This site asks a binder to handle acidic and basic side chains on the same surface, along with loops that offer mainly backbone groups and small residues. Charge, hydrogen bonding and fit must therefore be satisfied together. The target is von Willebrand factor A domain-containing protein 5A-like from Percomorphaceae, possibly a single domain of it, and the binder is an antibody Fv. All structures and binding effects described here come from computation rather than measurement.

Target sequence: MADECMEEEFSMPAKPKPQRDPLLELVSLQKASGCWELEPELAKTLSQTSQDLQDKRPSMANKEVWATIVALVWLHGLKADAKDEWELLVMKAATWLRSQNAAGLSECVEAANALLGCSVQKDALGL

Starting Fv: VH: QVQLQESGAEVMKPGASVKISCKATGYTFTSYGMEWMKQRPGGGLEYIGEIDLGDDSTYYNEKFKGKATFTADTSSNTAYMQLSSLTSEDSAVYYCARGGYPEGYWGQGTTLTVSS VL: DIELTQSPATLSVTPGDSVSLSCRASQSVDDDLHWYQQKSHEPPRLLIKYASTSVSGIPSRFSGSGSGTDFTLSINSVETEDFGMYFCGQAQSLPITFGGGTKLEIK

This is the structural model for those sequences.
Amino acid sequence: MADECMEEEFSMPAKPKPQRDPLLELVSLQKASGCWELEPELAKTLSQTSQDLQDKRPSMANKEVWATIVALVWLHGLKADAKDEWELLVMKAATWLRSQNAAGLSECVEAANALLGCSVQKDALGL
Amino acid sequence: QVQLQESGAEVMKPGASVKISCKATGYTFTSYGMEWMKQRPGGGLEYIGEIDLGDDSTYYNEKFKGKATFTADTSSNTAYMQLSSLTSEDSAVYYCARGGYPEGYWGQGTTLTVSS
Amino acid sequence: DIELTQSPATLSVTPGDSVSLSCRASQSVDDDLHWYQQKSHEPPRLLIKYASTSVSGIPSRFSGSGSGTDFTLSINSVETEDFGMYFCGQAQSLPITFGGGTKLEIK
Repeated sequence: MADECMEEEFSMPAKPKPQRDPLLELVSLQKASGCWELEPELAKTLSQTSQDLQDKRPSMANKEVWATIVALVWLHGLKADAKDEWELLVMKAATWLRSQNAAGLSECVEAANALLGCSVQKDALGL
Repeated sequence: QVQLQESGAEVMKPGASVKISCKATGYTFTSYGMEWMKQRPGGGLEYIGEIDLGDDSTYYNEKFKGKATFTADTSSNTAYMQLSSLTSEDSAVYYCARGGYPEGYWGQGTTLTVSS
Repeated sequence: DIELTQSPATLSVTPGDSVSLSCRASQSVDDDLHWYQQKSHEPPRLLIKYASTSVSGIPSRFSGSGSGTDFTLSINSVETEDFGMYFCGQAQSLPITFGGGTKLEIK
């Protein structure tokens, strides 16, 4: 029994690409443990090149600590008006950072501020 | 104008301890780390470790654990490295450098000579 | 630890020559590789950061290239003040490590 399934590929105008809400995208990238990973999708979400995000990592911070601090500085510095939407996520990230006994956090905050054009204080991150 | 001024040359006996200072000016001391390097005559550079001057967290290269200890005094913008149980292998020039990532700000170097 | 191997160990050249210095990493450092110049009795001077990024105040005759494991510092038309030691250093992974250096000397 030979069935045929005719499937036409329709040539349509380029699909509109909805500009995703960067906050929702950042939330989707957060791991169950509370951290973010240093990955191209994070750089894109934060409007940074992957190279700049990788290059600005301080030597004392591992990639996950660095990615997590950058995400926190972005939220506090650029999404302050939406704090109610992300406050619990930041608490989860801060808990993860403390569990890592992470070193070099002051350097990370300064580097993240420079990268993102922010002036977030380390104390504001609950660290 | 970022500047790092190290303490003067030291001549020490084996078994002693020495404390090298690095005074920082021209920037916010607690926003950066301080790296320490060793350079033996005719040799390359060795990284000893780093202290985050904002929270005092440290990293020590395994080779220097037990040898080097980092401290800082934020009131005088001065970082310190203490070297203990000195041997002739500790004879070298020691540099401080502003840390985090490369910016090119190094102290002038402190020459340590350990002779018996 | 990430090992950085520099070659050649010594370059003997005449002012006006153009030269290339090599730095090879034992594993990828992405572009987290930096070049320093050191003259006698002076601290190292940063020449190139992140493999190829120029540093303010450094003559344009210095340039860097490479990524991953193979890196090159180029000096176009060497001047007399360029003689000295050249080091590469990586900060991708702790501990920070440096190459053994290339001595650039007058022929």

Numbering is sequential along each chain and follows no antibody scheme. Binder residues carry the prefix VH or VL, and unprefixed residues belong to the target. Each mutant is made from, and compared with, the best design so far, called the template.

In the starting model, VH faces the Ala103–Gly104 loop and the helix bearing Ser106, Glu107 and Glu110. VL faces Asp55 and Arg57, and both chains reach Ser59.

## Mutant 1: VH G33L and VL A91S

Together, VH G33L and VL A91S are likely to be highly detrimental to binding relative to the template. VH Gly33, in CDR-H1, hydrogen-bonds to Glu107 through its backbone, while VL Ala91, in CDR-L3, only grazes Arg57 and Ser59. The mutant yields no reliable pose. Leucine may crowd a close approach that glycine permits, but neither replacement is tested alone.

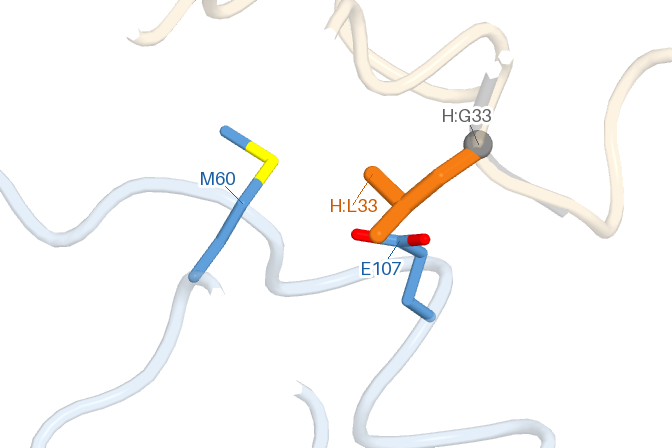
VH G33L is overlaid on the template pose near Met60 and Glu107, with the old side chain gray, the new one orange and target residues blue. Dashes in these pictures mark polar contacts in a single prediction; the text goes by what most predictions agree on, which may be fewer bonds.

## Mutant 2: VH G54T and VH D55K

The predicted effect of VH G54T with VH D55K is strongly unfavorable. Both CDR-H2 positions lie at the edge of contact: VH Gly54 by Ser106, and VH Asp55 by Gly104, Leu105, Ser106 and Lys122. No dependable complex emerges. The new lysine could repel Lys122, and threonine could strain a loop shaped around glycine, but the two effects cannot be separated.

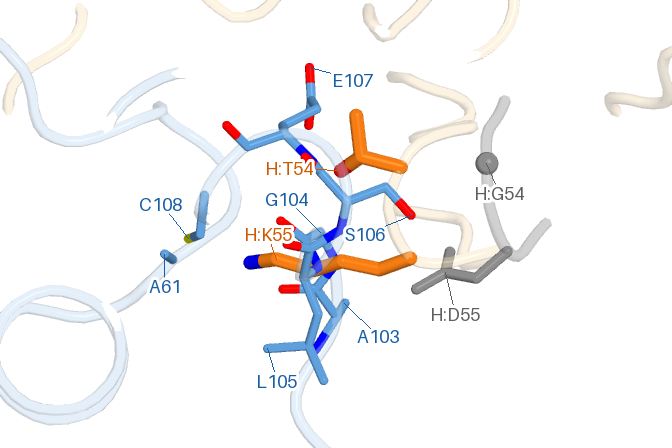
VH G54T and VH D55K are overlaid on the template pose beside the stretch from Ala103 to Cys108.

## Mutant 3: VH G100S and VL I96E

VH G100S with VL I96E merits a look as a pair that leaves predicted binding about the same. The backbone of VH Gly100, in CDR-H3, hydrogen-bonds to the Ser59 backbone and to Glu107, whereas serine holds no lasting contact. In CDR-L3, VL Glu96 only brushes Ser59, as the isoleucine does.

Elsewhere, VH Tyr101 settles against Ser59, VL Gln92 gains a hydrogen bond to Lys63, and VL Tyr50 shifts its backbone partner from Asp55 to Gln54. These gains may offset the losses. The template is retained.

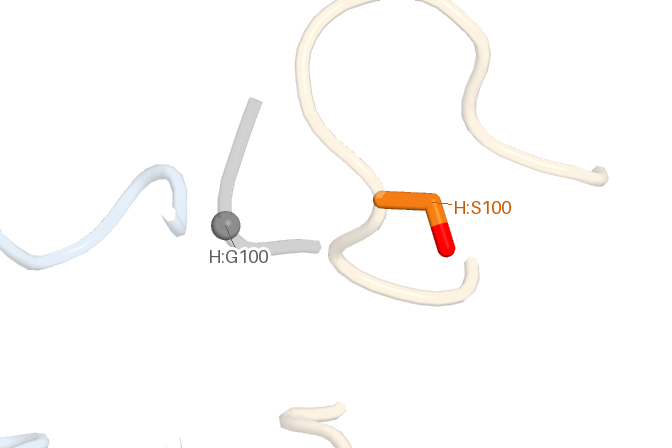
VH G100S is shown with the template binder overlaid on the new pose, and no target residue is near enough to draw.

## Mutant 4: VL L94Y

In the VL L94Y mutant, binding is predicted to be much weaker than in the template. VL Leu94, in CDR-L3, rests against Ser59, and with tyrosine the Fv has no well-defined placement. A long, rigid, hydroxyl-bearing ring probably fits this loop surface less well than a compact aliphatic group.

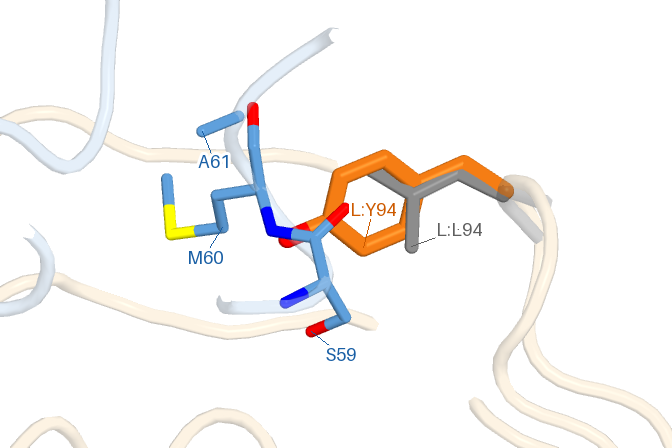
VL L94Y is overlaid on the template pose next to Ser59, Met60 and Ala61.

## Mutant 5: VH D55L

VH D55L is likely to be very harmful to binding compared with the template. The aspartate makes only marginal contact with Gly104 through Ser106 and with Lys122, yet leucine leaves no credible pose. Such light contacts do not explain so large a loss. The carboxylate may supply attraction to Lys122 or help shape CDR-H2.

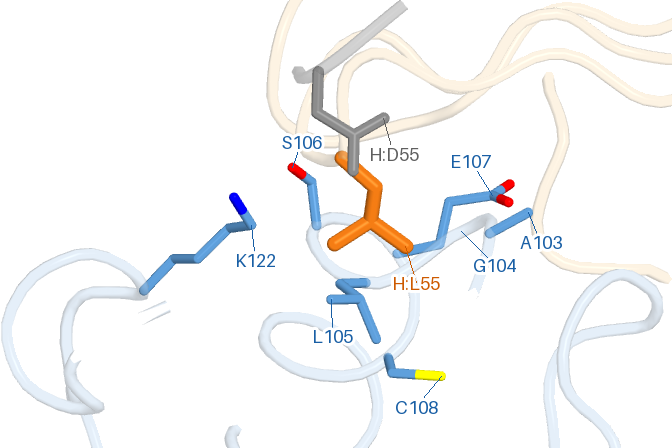
VH D55L is overlaid on the template pose near Gly104, Leu105, Ser106 and Lys122.

## Mutant 6: VH S57V

For VH S57V, the computed effect on binding is markedly unfavorable. VH Ser57, in CDR-H2, lies against Ala103 and hydrogen-bonds to the Gly104 backbone. The valine mutant cannot be placed with confidence. Valine lacks the hydroxyl and adds branched bulk, so this spot appears to prefer a small polar group.

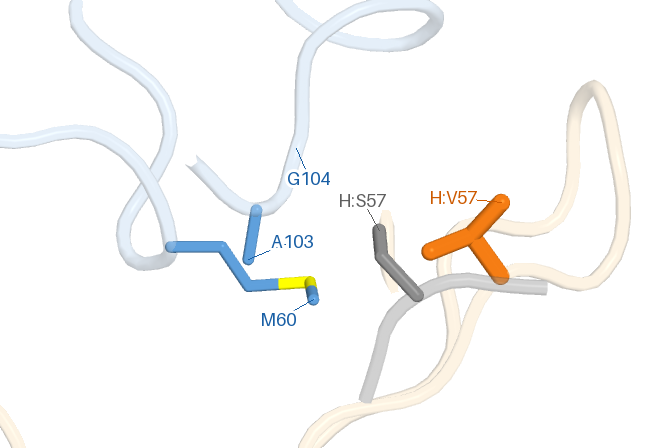
VH S57V is shown with Met60, Ala103 and Gly104.

## Mutant 7: VH G100D

VH G100D is of interest because it impairs predicted binding. The backbone hydrogen bonds to Ser59 and Glu107 disappear, and aspartate forms no stable contact in their place. Mutant 3 loses the same bonds without a net cost, although it carries a second replacement. The added negative charge near Glu107 is therefore a plausible cause.

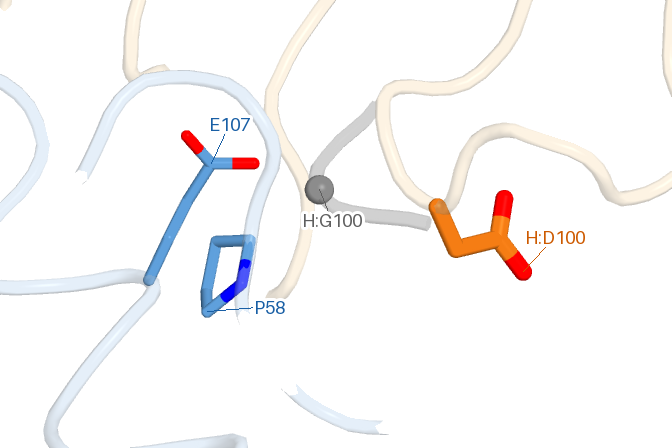
VH G100D is shown with Pro58 and Glu107.

## Mutant 8: VH S31A and VL Q92R

In the mutant carrying VH S31A and VL Q92R, modelled binding is weaker than in the template. In CDR-H1, VH Ala31 leans on Glu110 just as the serine does. In CDR-L3, VL Gln92 makes a backbone hydrogen bond to Arg57, which is lost with arginine, and the new positive charge sits close to Lys63. VH Gly100 also loses its bonds to Ser59 and Glu107. Repulsion from Lys63 is a reasonable explanation, although the alanine may contribute.

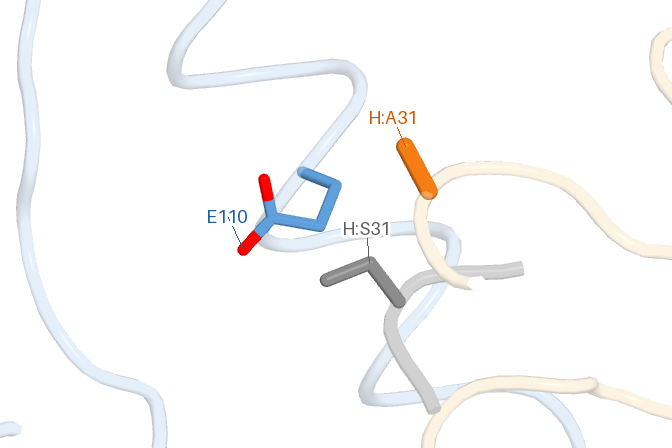
VH S31A is shown beside Glu110.

## Mutant 9: VH D55N

Relative to the template, VH D55N is expected to be severely detrimental to binding. Asparagine nearly reproduces the shape of the aspartate that borders Ser106 and Lys122, and it can still form hydrogen bonds. Even so, no reliable complex is obtained, which suggests that the negative charge matters.

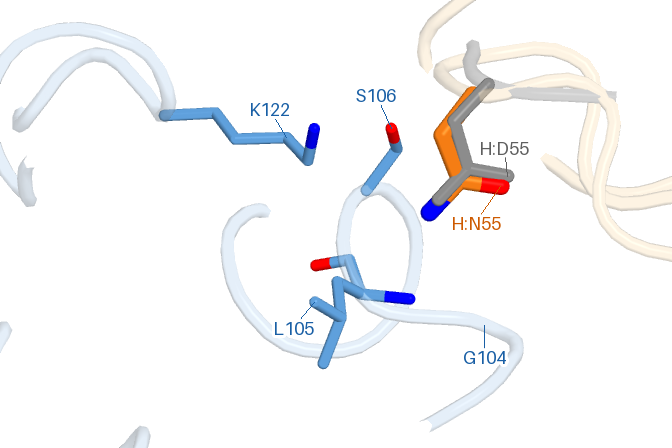
VH D55N is overlaid on the template pose beside Gly104, Leu105, Ser106 and Lys122.

## Mutant 10: VH D55E

The prediction for VH D55E is strongly unfavorable. Glutamate keeps the charge near Lys122 and adds one methylene group, yet the pose again becomes uncertain. Read with the lysine, leucine and asparagine mutants, this implies that the position needs both a carboxylate and the short reach of aspartate.

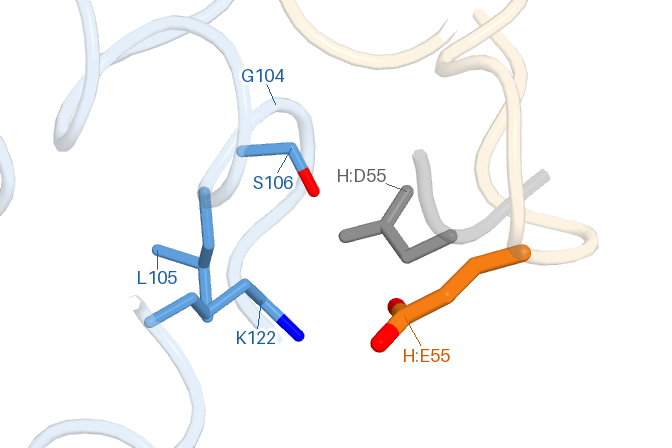
VH D55E is overlaid on the template pose near Gly104 through Ser106 and Lys122.

## Mutant 11: VL Q92E

VL Q92E deserves attention because it improves predicted binding. Glutamate keeps the backbone hydrogen bond to Arg57 and adds salt bridges to Arg57 and Lys63. VH Ser31 loses contact with Glu110, and VH Gly100 loses its bond to Ser59. Since glutamine and glutamate are similar in size, charge complementarity probably accounts for the gain, consistent with the poorer result for the arginine-bearing mutant 8. This mutant becomes the template, and VL Q92E is carried forward.

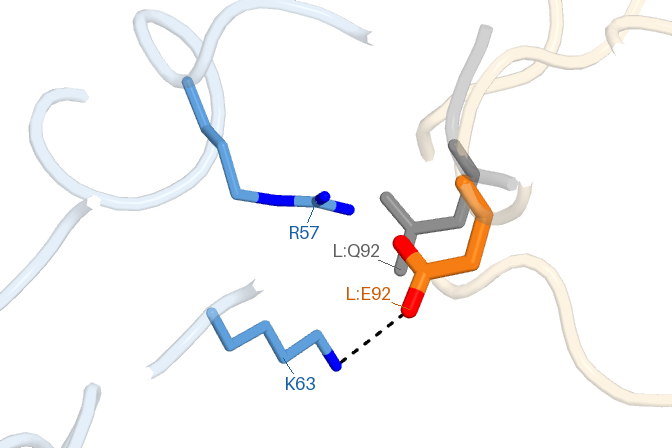
VL Q92E is shown with Arg57 and Lys63.

## Mutant 12: VL D30K

In the VL D30K mutant, the computed interaction is far weaker than in the template. There, VL Asp30 in CDR-L1 forms a salt bridge with Lys63. Lysine makes no persistent target contact, and VL Ile96 also comes away from Ser59. The reversal removes an attraction and likely makes this part of VL less suited to the basic patch it faces.

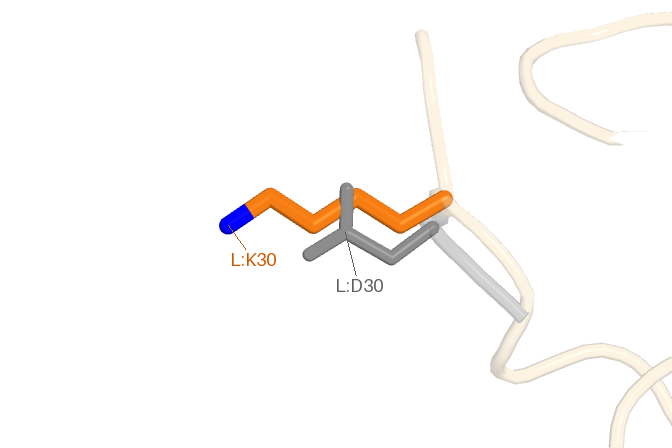
VL D30K is shown with the template binder overlaid on the new pose, with no target residue within drawing range.

## Mutant 13: VH E50N and VL L94M

VH E50N with VL L94M is likely to damage binding greatly relative to the template. VH Glu50, in CDR-H2, hydrogen-bonds to Ser59 and lies against Met60, despite being close to the like-charged Glu107. VL Leu94 contacts both Ser59 and Met60. The mutant has no trustworthy pose. Asparagine removes the repulsion but may be too short to reach Ser59, and methionine may fit less snugly than leucine. Either or both could be responsible.

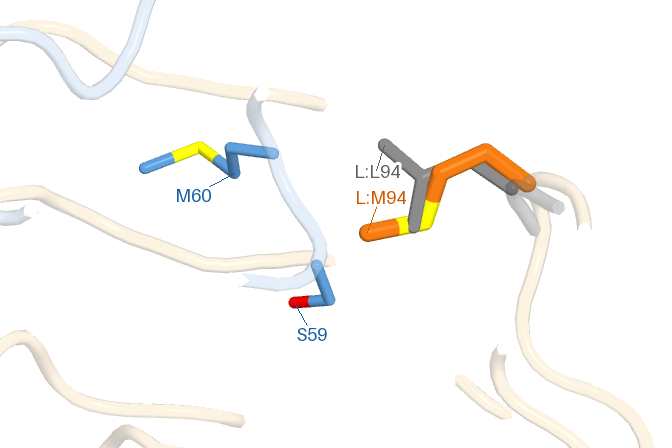
VL L94M is overlaid on the template pose beside Ser59 and Met60.

## Mutant 14: VH D55E and VH S57P

Combining VH D55E and VH S57P has a highly unfavorable predicted effect. In the current template, VH Asp55 sits against Ser106, hydrogen-bonds to its backbone and forms a salt bridge with Lys122. VH Ser57 still engages Ala103 and Gly104. The double mutant gives no settled complex. Proline lacks a hydroxyl and constrains the loop, but its share is unknown because VH D55E alone is already very costly in mutant 10.

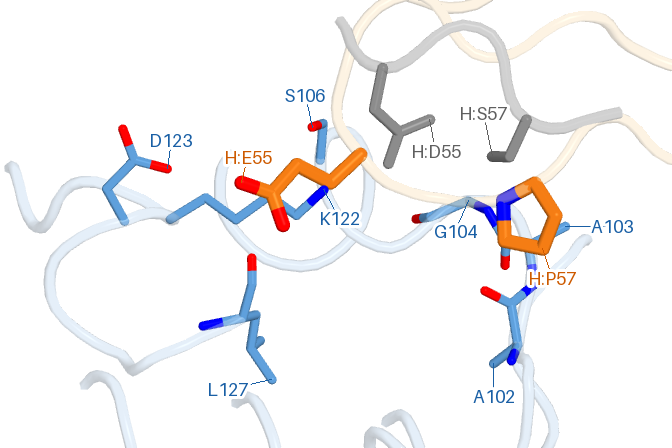
VH D55E and VH S57P are overlaid on the template pose near Ala103, Gly104, Ser106 and Lys122.

## Mutant 15: VH E35V and VH G100I

VH E35V with VH G100I is worth examining because it strengthens predicted binding. In CDR-H1, VH Val35 only skims Ser59, as the glutamate does. VH Ile100 gives up the glycine's bond to Glu107 and makes no steady contact of its own.

The gains lie elsewhere. VL Asp32 forms a salt bridge with Arg57, framework residue VL Lys49 forms one with Asp55, and VH Ser31 returns to Glu110. VL Asp31 is no longer close to the like-charged Asp55. In exchange, the bridge from VL Asp30 to Lys63 and the bond from VL Tyr50 to the Asp55 backbone are lost. The replacements may act indirectly by reseating the Fv, and neither can be credited alone. Both are carried forward.

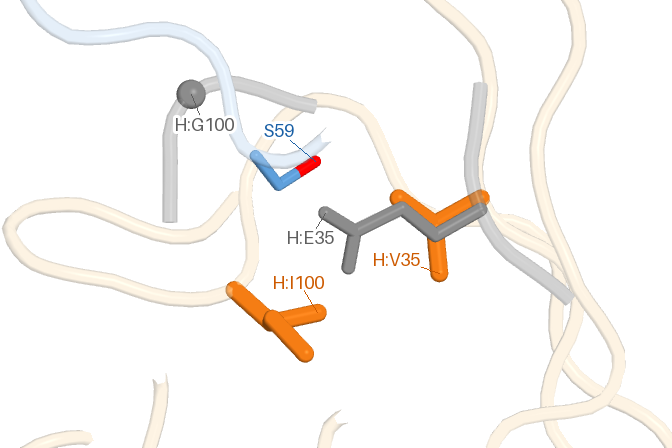
VH E35V and VH G100I are shown near Ser59, with the template binder overlaid on the new pose.

## Resulting design

The best design overall is mutant 15, which carries VH E35V, VH G100I and VL Q92E. Its predicted binding is far better than that of the starting Fv, and its interface is modelled with confidence.

Final Fv: VH: QVQLQESGAEVMKPGASVKISCKATGYTFTSYGMVWMKQRPGGGLEYIGEIDLGDDSTYYNEKFKGKATFTADTSSNTAYMQLSSLTSEDSAVYYCARGIYPEGYWGQGTTLTVSS VL: DIELTQSPATLSVTPGDSVSLSCRASQSVDDDLHWYQQKSHEPPRLLIKYASTSVSGIPSRFSGSGSGTDFTLSINSVETEDFGMYFCGQAESLPITFGGGTKLEIK

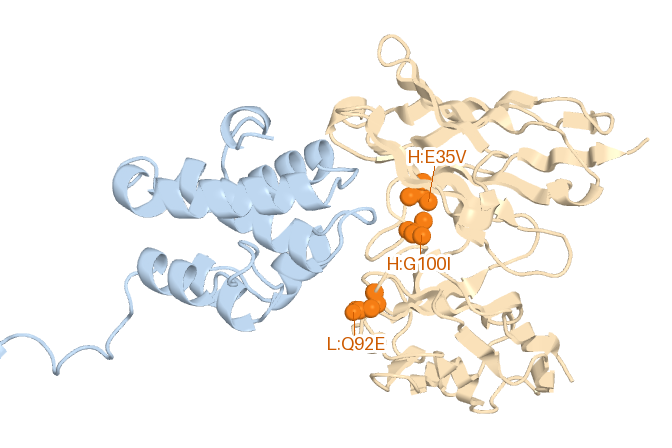
The final complex is shown with the target pale blue, the binder pale orange and the side chains that differ from the start as orange spheres.

## What the target wants

The predictions favor short polar side chains in CDR-H2 against the stretch from Ala103 to Glu107. VH Asp52 and VH Asp55 hydrogen-bond to the target backbone, VH Asp55 also pairs with Lys122, and VH Ser57 engages Gly104. VH Gly33 adds a backbone bond to Glu107.

Around Arg57 and Lys63, they favor acids: VL Asp32 and VL Glu92 supply the final salt bridges, and VL Asp30 is best kept. The target's Asp55 takes the opposite charge, from VL Lys49. At Ser59 and Met60, the models pair hydrogen bonding from VH Glu50 with packing from VL Leu94, VH Tyr59 and VH Tyr101. Uncharged aliphatic residues at VH positions 35 and 100 are favored as a pair.

The predictions argue against replacing VH Asp55, even conservatively, and against valine at VH 57, tyrosine at VL 94, aspartate at VH 100 and lysine at VL 30. Arginine at VL 92, bulk at VH 33 or 54, and a shorter side chain at VH 50 are also suspect, although that evidence comes only from double mutants.